# Nanobody mutations against a glucose PTS IIA component

The target is the IIA component of a glucose-subfamily PTS system from Bacillales.

Target sequence: MGFLSKLFGKKEEQVQELVLNSYMKGKVVDITEVPDPVFAQKMMGDGFAIIPEEGKLVSPVAGEIIQVFPTKHAFGIKSGEVEILIHVGLETVAMKGEGFDVAVSAGDRVEVGQTLLTYDLELVKEKAKDIITPCVVTNMDAVANIEVLKLNETVDFLQEVAKVKLK

Starting nanobody: QVQLVESGGGLVQAGGSLRLSCAASRSGLITYYNGWYRQAPGKQRELVADITSLGRTKYADSVKGRFTIARDNAKNTAYLQMNSLKPEDTAVYYCNAVIFIKRLQDLWGQGTQVTVSS

This is the structural model for those sequences.
Amino acid sequence: MGFLSKLFGKKEEQVQELVLNSYMKGKVVDITEVPDPVFAQKMMGDGFAIIPEEGKLVSPVAGEIIQVFPTKHAFGIKSGEVEILIHVGLETVAMKGEGFDVAVSAGDRVEVGQTLLTYDLELVKEKAKDIITPCVVTNMDAVANIEVLKLNETVDFLQEVAKVKLK
Amino acid sequence: QVQLVESGGGLVQAGGSLRLSCAASRSGLITYYNGWYRQAPGKQRELVADITSLGRTKYADSVKGRFTIARDNAKNTAYLQMNSLKPEDTAVYYCNAVIFIKRLQDLWGQGTQVTVSS
Repeated sequence: MGFLSKLFGKKEEQVQELVLNSYMKGKVVDITEVPDPVFAQKMMGDGFAIIPEEGKLVSPVAGEIIQVFPTKHAFGIKSGEVEILIHVGLETVAMKGEGFDVAVSAGDRVEVGQTLLTYDLELVKEKAKDIITPCVVTNMDAVANIEVLKLNETVDFLQEVAKVKLK
Repeated sequence: QVQLVESGGGLVQAGGSLRLSCAASRSGLITYYNGWYRQAPGKQRELVADITSLGRTKYADSVKGRFTIARDNAKNTAYLQMNSLKPEDTAVYYCNAVIFIKRLQDLWGQGTQVTVSS
């Protein structure tokens, strides 16, 4: 590993950091405010949540879709060493995909801001526990820390919301 | 690899009771959702009852007042108590669970036959 390899970007990669962009339009809240202990106690990982203003989910990262849950409400994405879970609404698993229109499949490569799902937000308000949508890193063993940049702010798509620093 | 194991099915006379159990094959997992479904020959699989991690339950209209779903989080086991059974309840009963270990997983059991005779 010589100086020439560093001339082409080697030094920028000494500390790996992944930016999580807004995956929804809405208010960014602390994960501990999610009204479900599975998320609020970080049992599935650490992250943040968005209270959505509309029924559209986009990718917060460039990466690979590693899972689209059969009931269409949960998405696994891998970007580098970071694995994230985005869980649309709470107890939406019980809706069994009603009102959810998935735009991707497992194995797909996605870009930041690429649409993953459009869904009926009003139906979720009616039938589910809550519209709040957590985004958590599920492999926290790889993570040194997560910094939430826009806590309690309302965001549009493609805004930087959090930084995940790798160990 | 986690498996769901159903038990408690069998043959019963109309008016009788059965208790189905659905146990996960390992410890150290989080169970987010449990459901019981049934499928009679030539019919679509239908929801019988489900329960969320917060204890919210839903029942098919055809079983309300007769069936009760419950879960034992310490044992990672869900139960379906089926009372006042009718011949129309005859079906293969499948348990469903949504669990988390490293990723969210949607698991189904192999099914257990319930046969209600007149």

All structures and binding effects here come from computation, not measurement.

## CDR1 and the target's V93 to K96 stretch

The first candidate is Y33Q in CDR1 (numbering is sequential along each chain). The tyrosine rests against target V93 and hydrogen-bonds to target K96. The mutation is predicted to destabilize the complex strongly. No reliable binding pose emerges, but glutamine can also form hydrogen bonds, so the missing ring is a plausible cause.

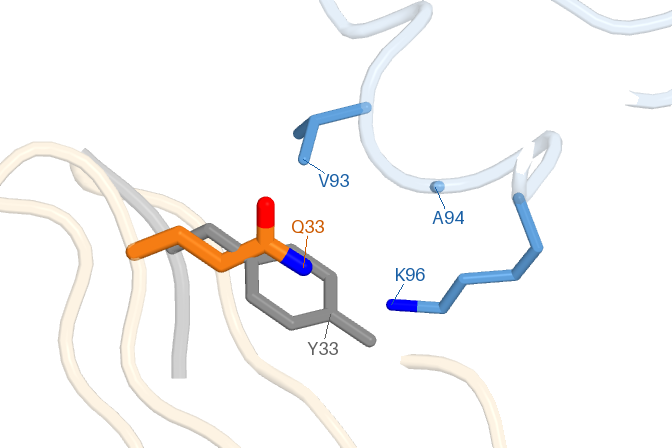
Y33Q beside target V93, A94 and K96, with the old side chain in gray, the new one in orange and target residues in blue. Throughout, dashed lines are the polar contacts of just the one model drawn; some don't hold up in repeat predictions, and the text doesn't count them.

Y33V replaces the same tyrosine, with its contacts to target V93 and K96, by a small hydrophobic residue. The predicted effect is strongly negative, again without a dependable pose. Valine probably lacks the reach, and its side chain cannot hydrogen-bond.

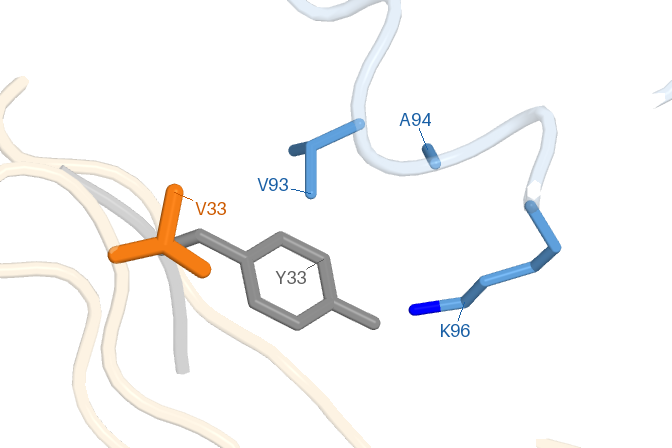
Y33V with target V93, A94 and K96.

## Contacts across the three loops

In CDR3, R103G removes an arginine that lies against target I66 and forms a salt bridge with target E83. This is predicted to destabilize the complex. Glycine makes no lasting contact, binder Y32 loses target D36 and V38, and binder L104 loses target M44. The arginine may help seat the whole nanobody, though glycine's flexibility could also contribute.

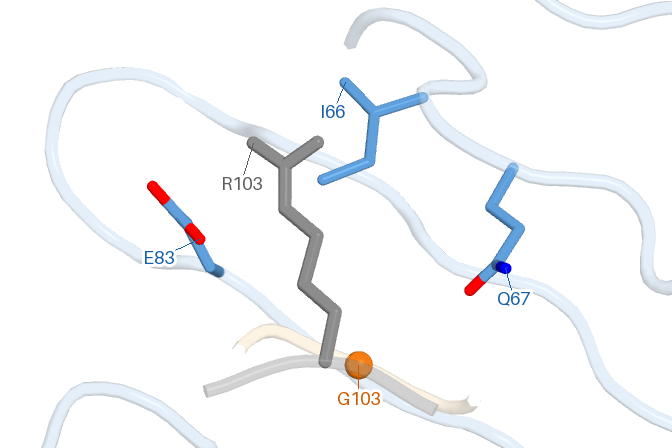
R103G with target I66, Q67 and E83.

D50I changes a CDR2 aspartate that only grazes target A94. The predicted effect is large and negative. The candidate cannot be placed reliably, and so faint an original contact does not explain why.

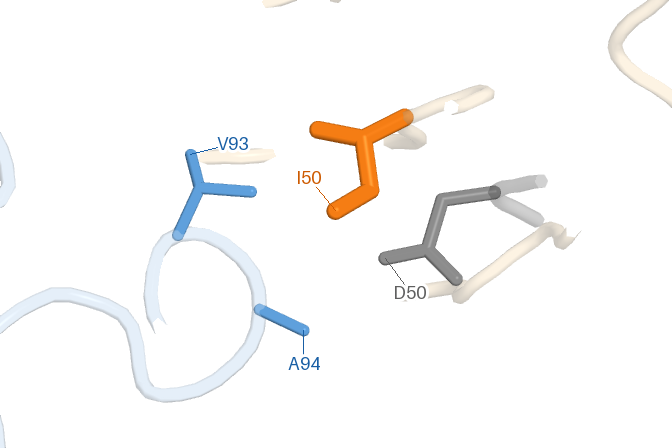
D50I with target V93 and A94.

Y32W enlarges a CDR1 tyrosine that sits among target V38, F39, H87 and V93 and hydrogen-bonds to target D36 and the E91 backbone. It is predicted to destabilize the complex. Tryptophan keeps those packing partners, also presses against target D36 and M44, and trades the original hydrogen bonds for a bond to target H87. Binder L104 loses target M44, suggesting that the larger ring crowds this patch.

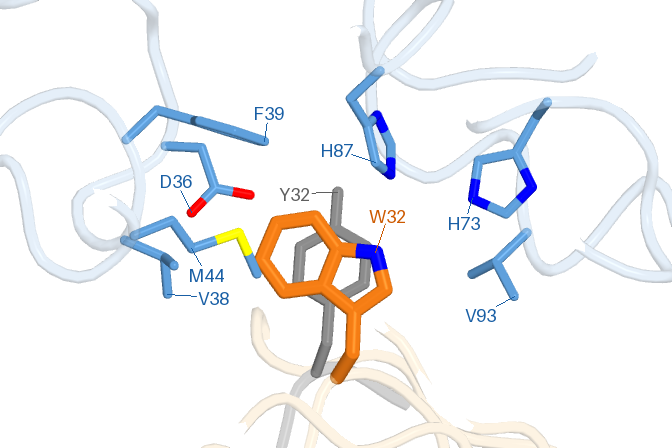
Y32W among target D36, V38, F39, M44, H87 and V93.

L54E puts a charge in CDR2, where leucine leans on target E91 and K129. Predicted stability is essentially unchanged, so the mutation is not kept. Glutamate touches target P37 and forms a salt bridge with K129, but it also approaches the target's acidic D36 and E91. Attraction and repulsion probably cancel.

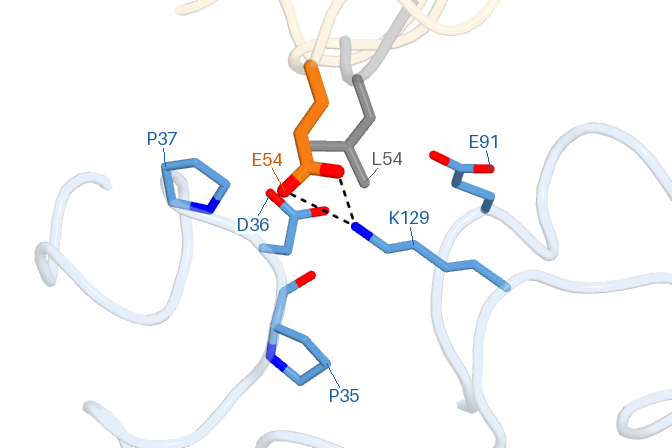
L54E with target D36, P37, E91 and K129.

L104I reshapes a CDR3 leucine that contacts target M44 and F69 while its backbone hydrogen-bonds to target Q67. The predicted effect is negative. Isoleucine keeps Q67 and F69 but exchanges M44 for target L85, and binder Y32 loses target D36, V38 and F39. Branching closer to the backbone may shift how the binder sits.

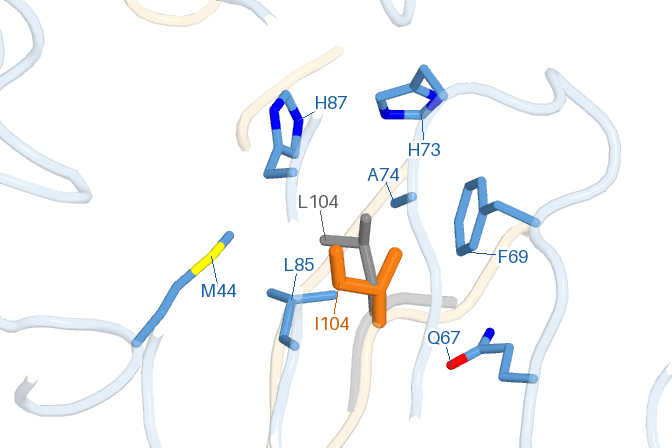
L104I with target M44, Q67, F69 and L85.

L104E swaps that leucine, beside target M44 and F69, for an acid. The complex is predicted to be much less stable, and no trustworthy pose is found. Burying a charge against these nonpolar side chains is likely costly.

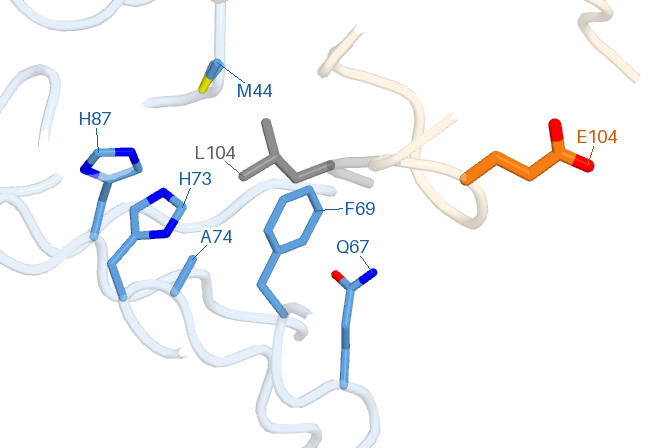
L104E laid onto the earlier design's pose, with target M44, Q67, F69 and H87.

Still on the starting sequence, L54S shortens the leucine next to target E91 and K129. This is predicted to stabilize the complex, and the candidate becomes the best design so far. Serine stays against K129 and hydrogen-bonds to E91 through both backbone and side chain, although binder Y32 loses target V38. A small residue probably lets the loop approach the carboxylate.

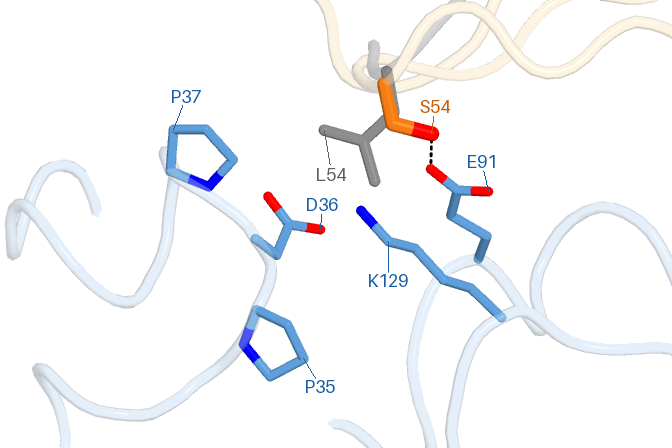
L54S with target D36, P37, E91 and K129.

## CDR3 around target M44 and T138

With L54S carried forward, F100H alters a ring that lies on target M44 and T138. The predicted effect is strongly negative. Histidine retains only M44, and binder Y32 loses its hydrogen bond to target D36. The smaller, more polar ring probably covers this surface poorly.

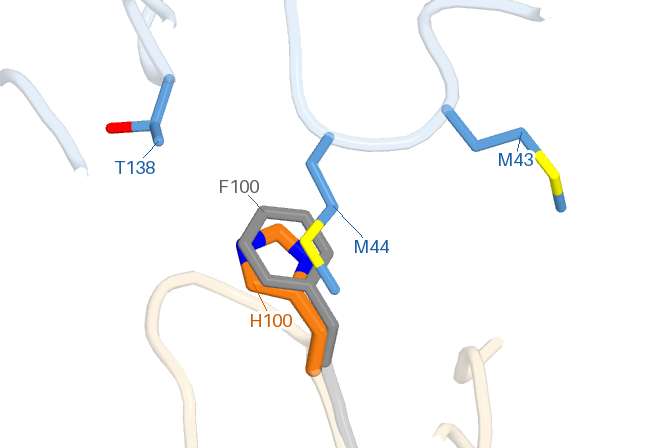
F100H with target M43, M44 and T138.

K102N replaces a lysine that just brushes target T138. The predicted effect is neutral, and lysine stays. Asparagine is equally peripheral, which suggests that the charge here matters little.

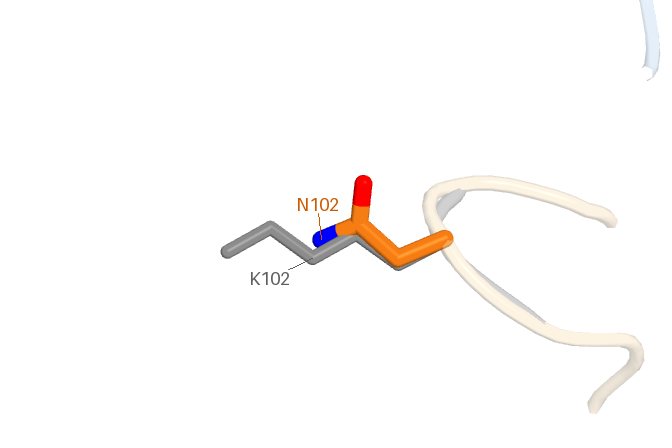
K102N, with no target residue close enough to draw.

L104N changes the leucine that now contacts target M44, F69 and L85, with its backbone bonded to target Q67. It is predicted to destabilize the complex greatly, leaving no credible pose. Asparagine is uncharged, so losing the nonpolar packing seems harmful even without a buried charge.

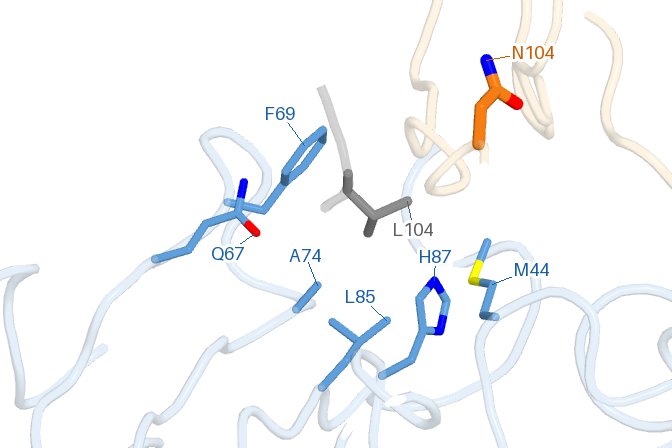
L104N laid onto the earlier design's pose, with target M44, Q67, F69 and L85.

## CDR2 around target E91 and A94

D50I now goes into the L54S design, where the aspartate lightly touches target A94 and K96. A large destabilization is predicted. Isoleucine hardly reaches A94, while binder Y32 loses target V93, binder Y33 loses target A94, and binder S54 loses its backbone bond to target E91. The aspartate may support the arrangement of CDR1 and CDR2.

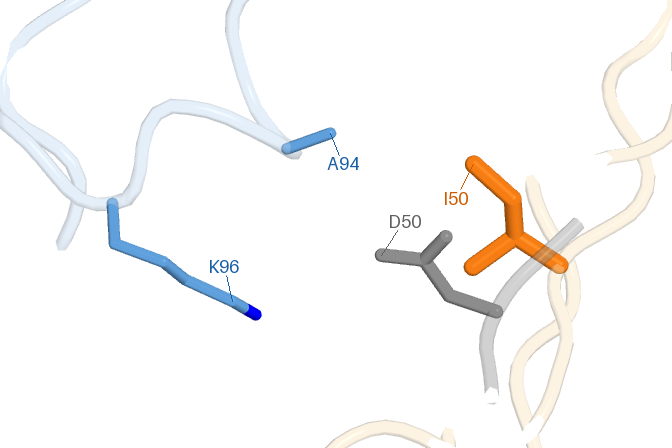
D50I with target A94 and K96.

S54G removes the side chain of the serine that bonds to target E91 and rests on target K129. Predicted stability barely moves, and serine is retained. Glycine keeps the backbone bond, binder Y32 regains target V38, and binder R56 settles against target E91. Small size and the backbone bond may matter more than the hydroxyl.

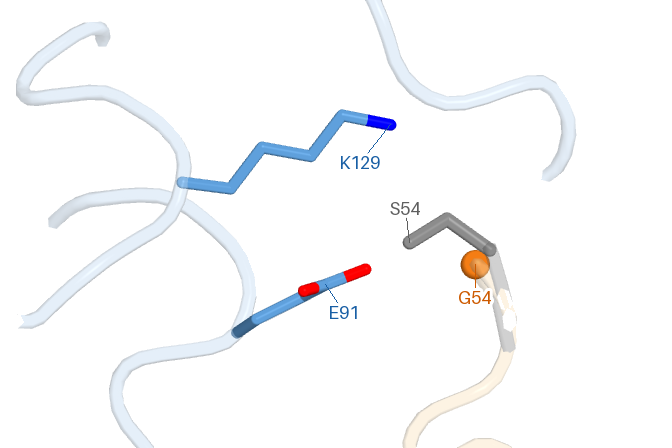
S54G with target E91 and K129.

## CDR1 side chains and the CDR3 edge

Y33W enlarges the tyrosine that now covers target V93 and A94 and hydrogen-bonds to target K96. The predicted effect is negative. Tryptophan keeps only V93. Binder Y32 gains target V38 and binder S53 bonds to target D36, but binder S54 loses its backbone bond to target E91, and binder K58 its bond to the target's A94 backbone. Together with glutamine and valine, this suggests that the site favors both tyrosine's ring and its hydroxyl.

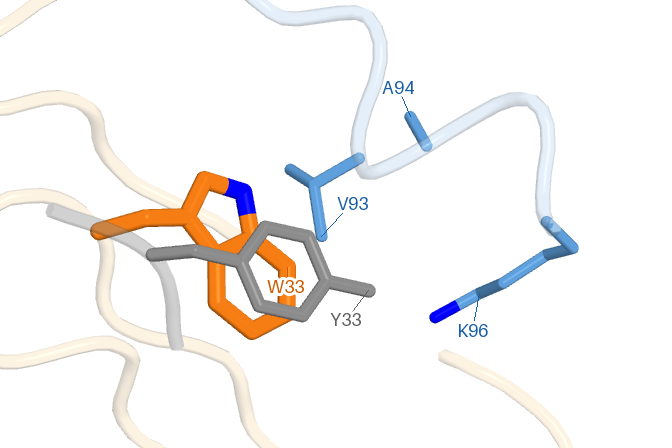
Y33W with target V93, A94 and K96.

Y32L replaces the tyrosine that currently touches target F39, M44, H87 and V93 and hydrogen-bonds to target D36 and the E91 backbone. It is predicted to stabilize the complex and joins L54S in the best design so far. Leucine contacts only target V38, so the contacts do not explain the gain. Relief of crowding is one possibility, consistent with the tryptophan result.

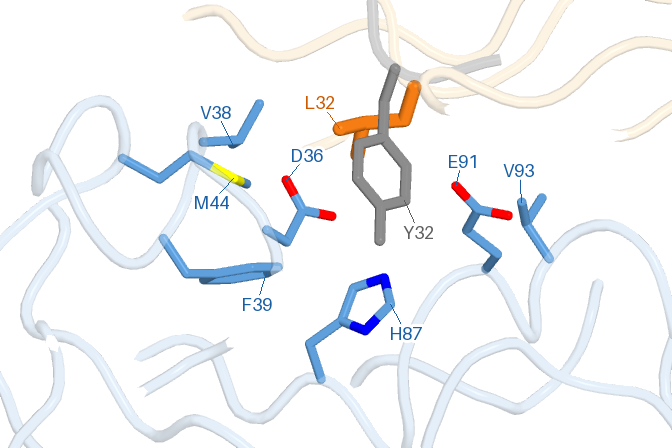
Y32L among target D36, V38, F39, M44, H87, E91 and V93.

On the Y32L+L54S design, K102R exchanges the lysine that skims target T138. No appreciable change is predicted, and the mutation is not kept. Arginine also scarcely meets T138, probably because this position lies at the rim. Binder R56 gains a contact with target A128 without evident benefit.

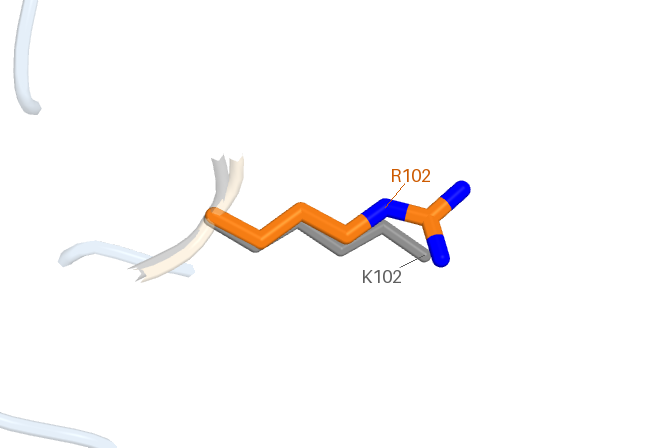
K102R, with no target residue near enough to show.

## The whole interface

The best design overall is Y32L+L54S, predicted to form a much more stable complex than the starting nanobody, with a confidently modelled interface.

Final sequence: QVQLVESGGGLVQAGGSLRLSCAASRSGLITLYNGWYRQAPGKQRELVADITSSGRTKYADSVKGRFTIARDNAKNTAYLQMNSLKPEDTAVYYCNAVIFIKRLQDLWGQGTQVTVSS

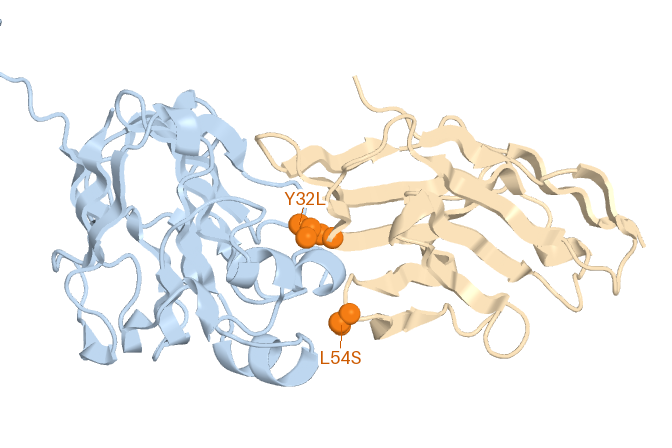
The final complex, with the target in pale blue, the binder in pale orange and side chains that differ from the start as orange spheres.

In CDR3, the predictions favor well-fitted hydrophobic residues: F100 on target M44 and T138, and L104 on target M44, F69 and L85. Beside them, binder R103 pairs with target E83, while binder position 102 tolerates lysine, asparagine or arginine.

In CDR1, they favor tyrosine at 33, reaching target V93, A94 and K96, and leucine at 32 against target V38. CDR2 does best with serine or glycine at 54, whose backbone joins binder T52 and R56 around target E91.

The predictions argue against polar replacements at binder positions 100 and 104, isoleucine at 104, glycine at 103 and tryptophan at 32 or 33. They also favor keeping D50 over isoleucine, even though that aspartate hardly meets the target.